Mutating an antibody Fv against a RidA family protein

The target is a RidA family protein from the Bacteroidota/Chlorobiota group: MQRAAITDAKTIGPYSPAQQVGNFLFVSGQIGLNTLTGKLESQDIETETRQVLVNLMGILQSAGYDSSNVVSTNVYLKDINDFVKMNVVYAKYFQEGNYPTRATVQVAALPKDARIEISAIAYKSNKK

The starting heavy (HC) and light (LC) variable domains, each numbered sequentially, are: VH: EVQLQQSGPELVKPGASVKISCKASGYTFSSYFLHWVKQSHGKSLEWVGYTVLKYGYAGYNQKFKSKATLTLDNSSRTAYMELRSLTSEDSAVYYCVREPASLSPDGFEYWGQGTTLTVSS VL: DIKMTQSPSSMYASLGERVTITCKASQGILNFISWFQQKPGKSPKTLIYRSSNLADGVPSRFSGSGSGQDYSLTISSLEYEDMGIYYCLQDAFHPMTFGAGTKLELK

Folding the sequences together gives this model.
Amino acid sequence: MQRAAITDAKTIGPYSPAQQVGNFLFVSGQIGLNTLTGKLESQDIETETRQVLVNLMGILQSAGYDSSNVVSTNVYLKDINDFVKMNVVYAKYFQEGNYPTRATVQVAALPKDARIEISAIAYKSNKK
Amino acid sequence: EVQLQQSGPELVKPGASVKISCKASGYTFSSYFLHWVKQSHGKSLEWVGYTVLKYGYAGYNQKFKSKATLTLDNSSRTAYMELRSLTSEDSAVYYCVREPASLSPDGFEYWGQGTTLTVSS
Amino acid sequence: DIKMTQSPSSMYASLGERVTITCKASQGILNFISWFQQKPGKSPKTLIYRSSNLADGVPSRFSGSGSGQDYSLTISSLEYEDMGIYYCLQDAFHPMTFGAGTKLELK
């Protein structure tokens, strides 16, 4: 089984934005960096979560995947009290009745003092 | 049949408050967000915010957070927008519009007929 | 806030002409863009959602395209009923933001 790095997105450290292994795509945790400025500019959890999910969807798209292919996510929150507001935004990017599996935890800190980070695993059946 | 029926036009004095309603029918009310949009004298549209029955929550454009309060009454299937401390700049047509609460092939397909608000002394 | 720069602000076109209206977002919006038509005194009507999907009941002469920051709405052959004002909307980020509109008039 061969692997290929997805290099179309910027990173802030020594990791690939994603790695494709067979039909699976492993997407590194995304924080809410503005893709034009490279900075964390969101002022609340709702706006920051949208930026994270847009960044995640951009990586999926560049690899030929979409949100319907996402089978698992991990959500890391600086403050667990943001759970409901995070969910309202998160739900918009996945189809009801076909949500990925998920874990959500509070963490002591995130890079660049982010409020949220989301990682994902996607799968796309490649027939013929 | 999906319908969003808004309350009628309002003529109000500066400094007053007004409450505009949007009554929904023909769909599962809790499965959709209900957005409010302002259009000033045929100008570009501005998003005010939305209400979410499923999560008991309202979200706002920061520009309107001190101006608008968005609420729902599930029993009457009616969304409300209250605008306070009215000025002539609040004079506009206000629309409600529904959006699916999750990713969907449907978009913003159903708009209310609009409510004209005129603020004059 | 994402700025949606819509061009042109107005235009004249003849029946049967190919018409193209553009919107440029201040950052990538991943095809989370809709196009609306508004006639005088009426509510907006959705034409295109998610960049290129034709809404139910919209004639096939309408199409949408684009990616990243740059999006367009095309009418392949203008008809009389197509006069009105056209708006784009991005809903990738909140606040959702609209273009300033394009008034399409018969030449």
């Amino acid at each position: 089984m061969q692997r290929a790095a997805i290099t179309d997105a910027k990173t802030i450290g020594p990791y690939s934005p994603a790695q494709q292994v067979g039909n699976f795509l492993f997407v590194s945790g995304q924080i809410g960096l503005n893709t034009l400025t490279g900075k964390l500019e969101s002022q609340d959890i709702e706006t920051e979560t949208r930026q994270v999910l847009v960044n995640l969807m951009g990586i999926l798209q560049s690899a030929g995947y979409d949100s319907s292919n996402v089978v698992s996510t991990n959500v890391y929150l600086k403050d667990i009290n943001d759970f409901v507001k995070m969910n309202v935004v998160y739900a918009k990017y996945f189809q009801e009745g076909n949500y990925p599996t998920r874990a959500t935890v509070q963490v002591a800190a995130l890079p660049k003092d982010a409020r949220i980070e989301i990682s994902a695993i996607a799968y796309k059946s490649n027939k013929k | 049949e999906v319908q969003l029926q808004q309350s009628g036009p309002e003529l109000v004095k500066p400094g007053a408050s007004v409450k505009i309603s949007c009554k929904a029918s023909g769909y599962t009310f809790s499965s959709y967000f209900l957005h409010w949009v302002k259009q000033s004298h045929g100008k570009s549209l501005e998003w005010v915010g939305y209400t979410v029955l499923k999560y008991g929550y309202a979200g706002y454009n920061q520009k309107f957070k001190s101006k608008a309060t968005l609420t729902l009454d599930n029993s009457s299937r009616t969304a409300y927008m209250e605008l306070r401390s009215l000025t002539s700049e609040d004079s506009a047509v206000y629309y409600c519009v529904r959006e699916p609460a999750s990713l969907s092939p449907d978009g913003f397909e159903y708009w209310g007929q609009g409510t004209t608000l005129t603020v004059s002394s | 806030d994402i700025k949606m720069t819509q061009s042109p602000s107005s235009m004249y076109a003849s029946l049967g002409e190919r018409v193209t209206i553009t919107c440029k977002a201040s950052q990538g919006i991943l095809n989370f863009i809709s196009w609306f038509q508004q006639k005088p005194g009426k509510s907006p009507k959705t034409l295109i959602y998610r960049s290129s999907n034709l809404a139910d009941g919209v004639p096939s002469r309408f199409s949408g395209s684009g990616s990243g920051q740059d999006y367009s709405l095309t009418i392949s052959s203008l008809e009389y009923e197509d006069m009105g004002i056209y708006y784009c909307l991005q809903d990738a980020f909140h606040p959702m933001t609209f273009g300033a509109g394009t008034k399409l008039e018969l030449k």

Every structure and every effect on binding described here comes from computation, not from experiment.

Round 1. HC Y55->H is a large predicted loss. In the parent sequence, this CDR-H2 tyrosine rests against V88 on a target helix, while the variant has no reliably modelled pose. A smaller, more polar ring may be a poor partner for the nonpolar valine. The tyrosine stays.

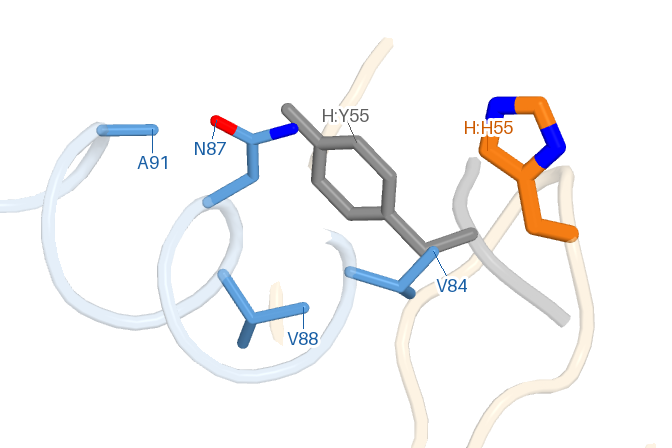
HC Y55->H laid onto the parent's pose near target V84, N87, V88 and A91, with the old side chain gray, the new one orange and target residues blue. In every panel, a dashed line is a polar contact in that particular model; the text counts only contacts that most of the models share.

Round 2. HC S102->N is predicted to impair binding. The CDR-H3 serine donates a hydrogen bond to the backbone of E96 in a target loop. Asparagine can also form hydrogen bonds, but its longer reach may not suit this spot. The variant's placement is too uncertain to tell, and it is dropped.

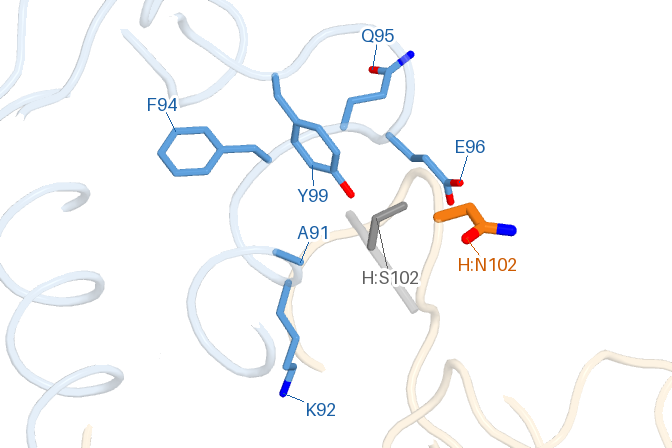
HC S102->N beside target A91, K92, F94, Q95, E96 and Y99.

Round 3. HC Y55->W/HC A101->R gives a poorer predicted binder. The parent's HC Y55 contacts target V88, and HC A101 in CDR-H3 only grazes target A91 and K92. Both mutations add bulk, and arginine may bring its positive charge near the lysine. With two changes and no dependable pose, neither can be singled out, and neither is kept.

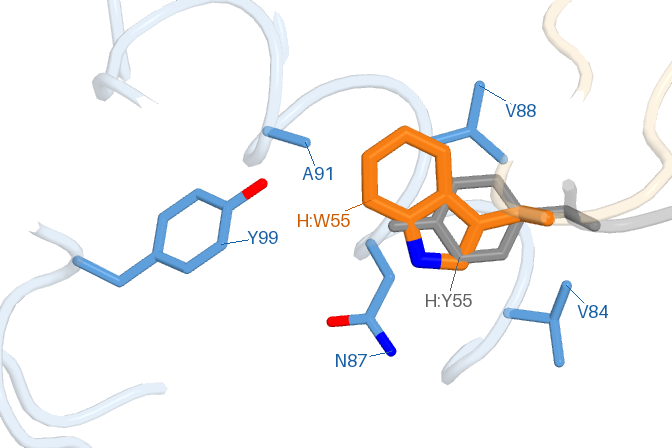
HC Y55->W near target V84, N87, V88, A91 and Y99.

Round 4. HC L103->H is expected to reduce affinity sharply. This CDR-H3 leucine lies against target Y93 and F94, where a helix gives way to a loop, and its backbone hydrogen-bonds to those of target K92 and F94. The variant cannot be placed with confidence, but a flat, polar imidazole plausibly fits here less well than an aliphatic side chain. The parent sequence stands.

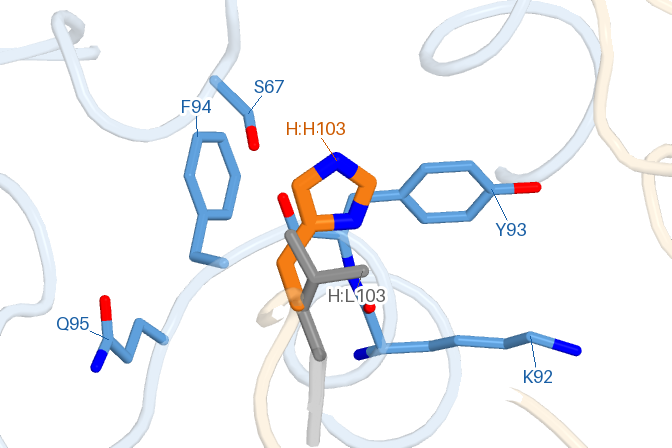
HC L103->H among target S67, K92, Y93, F94 and Q95.

Round 5. HC S102->M is predicted to destabilize the complex severely and is discarded. Methionine lacks the hydroxyl that bonds to the backbone of target E96, and the modelling yields no trustworthy pose. Together with the asparagine result, this suggests a position with little room for a longer side chain, polar or not.

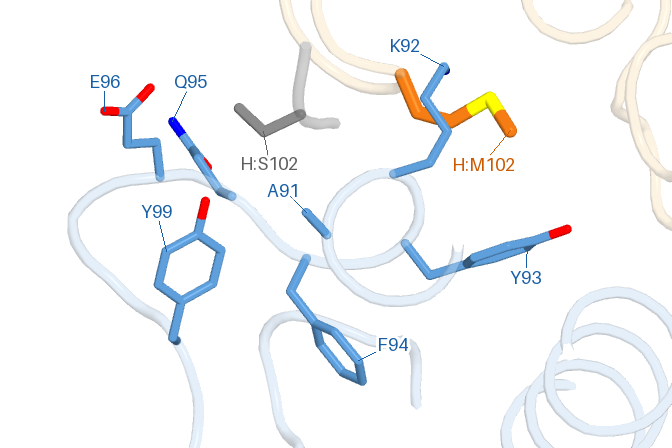
HC S102->M superimposed on the parent's pose, with target A91, K92, Y93, F94, Q95, E96 and Y99.

Round 6. LC F93->L is a predicted gain. The CDR-L3 phenylalanine packs against Q51 and V54 on a target helix. Leucine keeps both contacts and adds target R50, while HC S102 picks up a hydrogen bond to target E96. Leucine's shape may settle against this helix better than a rigid ring does. The variant becomes the parent sequence.

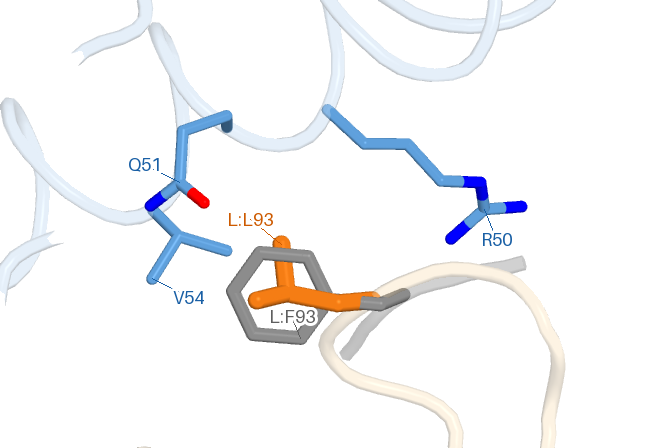
LC F93->L against target R50, Q51 and V54.

Round 7. HC Y55->R/LC L93->P makes a much poorer predicted binder. In the parent, HC Y55 covers target V84 and V88, and LC L93 meets target R50, Q51 and V54. Arginine could put a charge against the valines, while proline shortens the side chain and constrains the CDR-L3 backbone. Either might be responsible, as the pose is unresolved, and both are set aside.

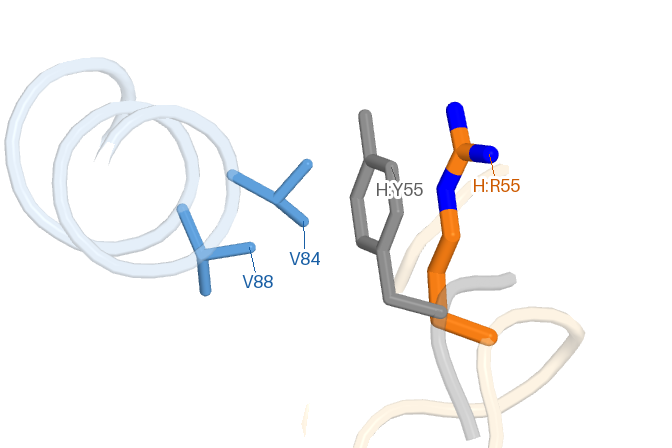
HC Y55->R overlaid on the parent's pose next to target V84 and V88.

Round 8. HC A101->V/HC L103->I is predicted to improve binding. Where alanine only brushed the target, HC V101 forms a main-chain hydrogen bond with target K92. HC I103 retains the leucine's packing on target Y93 and F94 and its backbone bond to F94, then adds packing on Q95 and a backbone bond to E96. Elsewhere, HC Y50 gains a hydrogen bond to target E46 and LC F32 reaches target K92, although HC S102 loses its bond to E96. Beta-branched residues favor an extended backbone, which may help CDR-H3 pair with the target. Their separate contributions are unknown, and both enter the parent sequence.

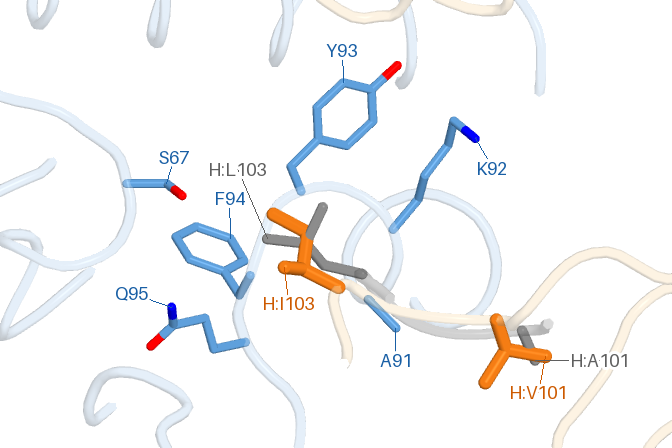
HC A101->V/HC L103->I with target S67, A91, K92, Y93, F94 and Q95.

Round 9. HC Y57->R/HC I103->H brings a steep predicted loss. The CDR-H2 tyrosine hydrogen-bonds to target E46 and packs against K85 and V88, while the isoleucine lines target Y93, F94 and Q95. No credible pose emerges for the variant. Histidine alone was costly at HC 103 in round 4, so it may explain this result without any effect from arginine. The parent is unchanged.

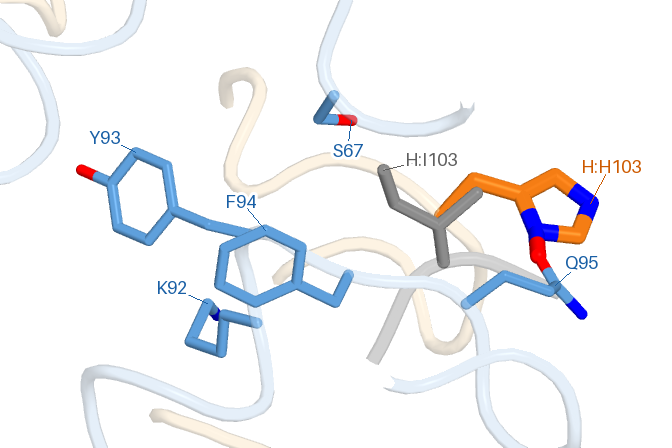
HC I103->H near target S67, K92, Y93, F94 and Q95.

Round 10. LC L30->K/LC L93->I is predicted to impair binding greatly. The CDR-L1 leucine rests on target V54 and M57, a nonpolar patch probably ill suited to lysine. Isoleucine at LC 93 stays hydrophobic but branches closer to the backbone, which could disturb the fit on target R50, Q51 and V54. The pose is uncertain and the effects cannot be separated, so both leucines remain.

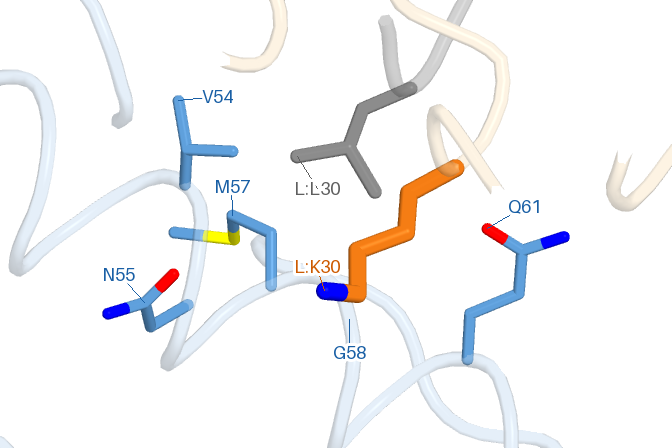
LC L30->K facing target V54, N55, M57, G58 and Q61.

Round 11. HC Y55->D/HC V101->Q is expected to reduce affinity. Aspartate scarcely reaches target V84, whereas tyrosine packed on both V84 and V88. Glutamine preserves the main-chain bond to target K92, so that bond does not require valine, and LC D91 gains a backbone hydrogen bond to the same lysine. Lost cover over the target valines is the likeliest cause, though it is not tested alone. Neither mutation is retained.

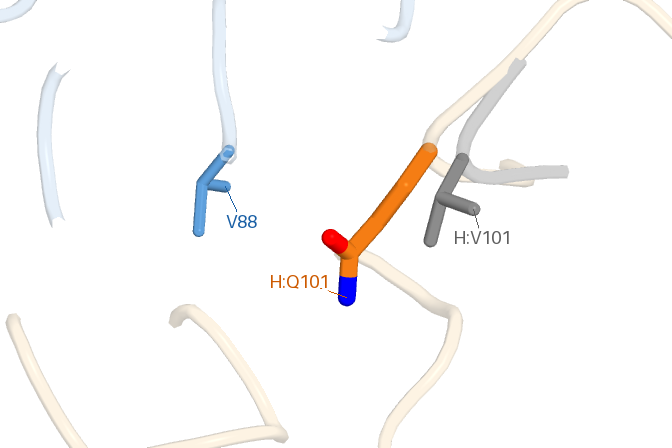
HC V101->Q beside target V88.

Round 12. HC S102->G/HC I103->V is predicted to destabilize the complex substantially. Serine's packing on target A91 and E96 gives way to glancing contacts. Valine still holds target Y93 and F94 but loses Q95 and the backbone bond to E96. HC V101 also loses its bond to target K92, and HC V52 and HC Y55 slip off target V88 and V84, respectively. A regained salt bridge from HC K54 to target E96 does not compensate. Trimming two neighbors may loosen CDR-H3, and the pair is rejected.

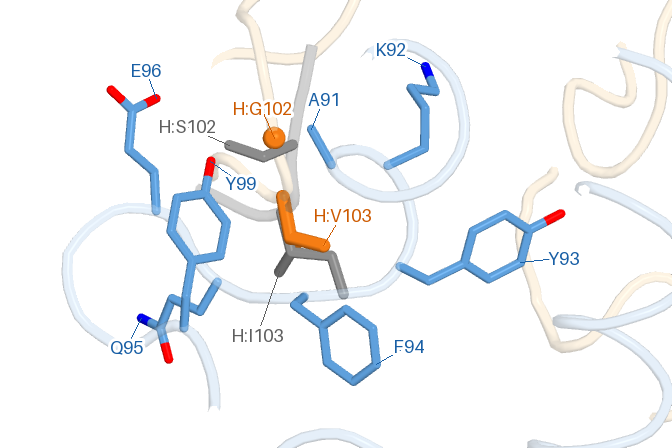
HC S102->G/HC I103->V along target A91, K92, Y93, F94, Q95, E96 and Y99.

Round 13. HC V52->G/HC Y57->R yields a far poorer predicted binder. Both parent residues sit in CDR-H2 and pack on target V88, with the tyrosine also contacting target K85 and E46. Glycine removes a nonpolar side chain, and arginine, though able to pair with E46, might be repelled by K85. Without a well-defined pose or separate variants, these remain conjectures. The parent sequence is retained.

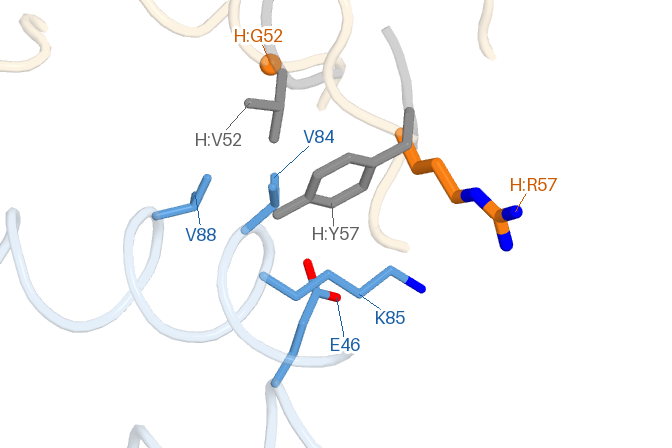
HC V52->G/HC Y57->R laid onto the parent's pose near target E46, V84, K85 and V88.

Round 14. HC E99->Q is a predicted loss. The CDR-H3 glutamate forms a salt bridge with target K92, but glutamine makes only faint contact, and a new backbone hydrogen bond from LC D91 to that lysine does not make up the difference. Because the two side chains are nearly the same size, the result points to the negative charge. Glutamate stays.

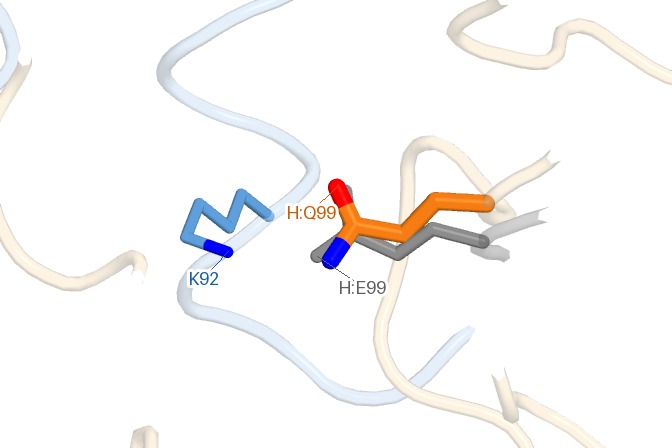
HC E99->Q opposite target K92.

Round 15. HC Y55->F/LC L30->V is expected to enhance affinity markedly. Phenylalanine covers target V84 and V88 just as tyrosine did, suggesting that the hydroxyl is dispensable. LC V30 keeps the leucine's contacts with target V54 and M57 and adds both packing and a backbone hydrogen bond with Q61. The shorter side chain may let CDR-L1 approach the helix more closely, but neither mutation can be credited alone. Both join the parent sequence.

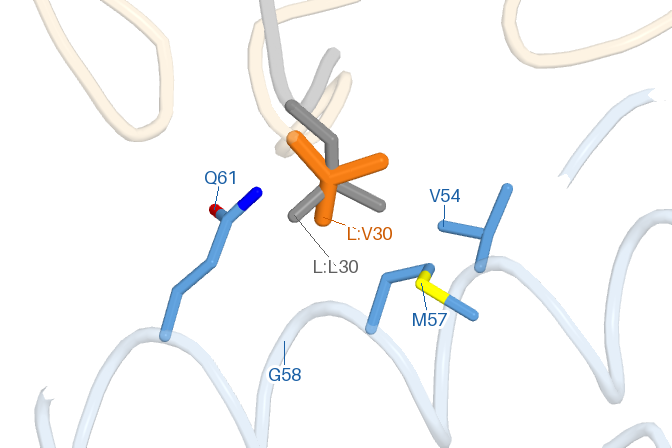
LC L30->V against target V54, M57, G58 and Q61.

Round 16. HC E99->S/LC L93->N is predicted to impair binding heavily. Serine gives up the salt bridge to target K92 and makes no lasting contact, while asparagine keeps target R50 but loses Q51 and V54. The heavy chain's contacts also shift, with HC F55 trading target V84 for N87 and HC Y50 replacing HC V52 on target V88. Lost charge pairing and lost nonpolar packing probably both contribute. Neither mutation is carried forward.

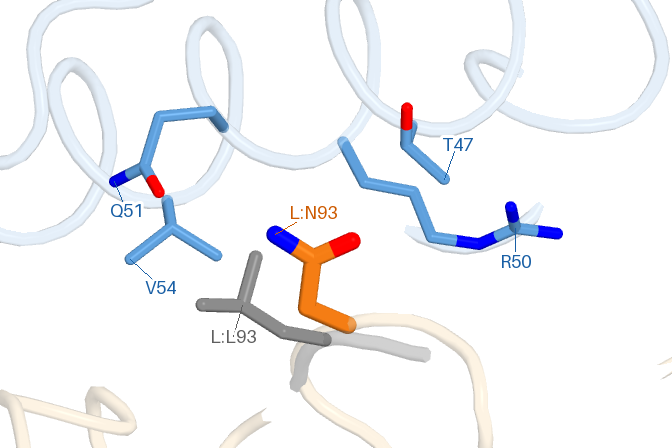
LC L93->N near target T47, R50, Q51 and V54.

The best design comes from round 15 and carries HC Y55->F/HC A101->V/HC L103->I/LC L30->V/LC F93->L. It is a far better predicted binder than the starting Fv, with a confidently modelled interface.

Its sequence is: VH: EVQLQQSGPELVKPGASVKISCKASGYTFSSYFLHWVKQSHGKSLEWVGYTVLKFGYAGYNQKFKSKATLTLDNSSRTAYMELRSLTSEDSAVYYCVREPVSISPDGFEYWGQGTTLTVSS VL: DIKMTQSPSSMYASLGERVTITCKASQGIVNFISWFQQKPGKSPKTLIYRSSNLADGVPSRFSGSGSGQDYSLTISSLEYEDMGIYYCLQDALHPMTFGAGTKLELK

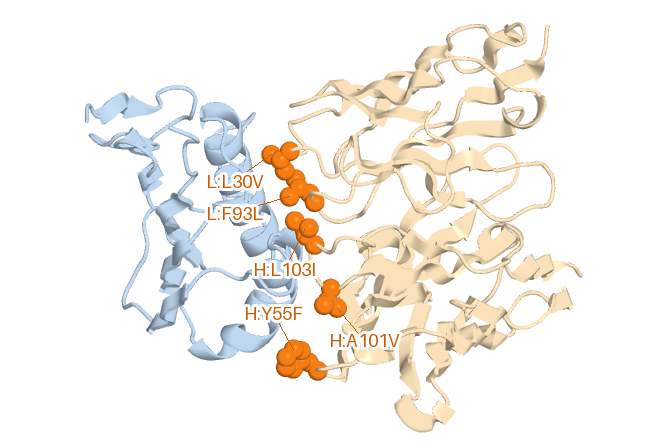
The whole final complex, with the target pale blue, the binder pale orange and side chains that differ from the start as orange spheres.

Around target V84 and V88, the predictions favor nonpolar cover: a six-membered aromatic ring at HC 55, supported by HC F33, HC V52 and HC Y57. Histidine at HC 55 fares badly, as do paired mutations that put tryptophan or a charge there, or arginine at HC 57.

Along target K92 to E96, they favor charge pairing and main-chain hydrogen bonds. Keep an acid at HC 99 for target K92, which LC D91 also salt-bridges in the final model. CDR-H3 does best with valine at 101, a small hydroxyl-bearing serine at 102 and isoleucine at 103. Avoid lengthening HC 102, putting histidine at HC 103 or trimming both together.

On the target helix from R50 to Q61, the predictions favor modest aliphatic side chains, valine at LC 30 and leucine at LC 93, alongside LC H94's hydrogen bond to target R50. Variants with lysine at LC 30, or proline, isoleucine or asparagine at LC 93, are all much poorer predicted binders, though each carries a second mutation. Overall, the predicted gains come from conservative hydrophobic swaps that refine the fit while preserving the salt bridge to target K92.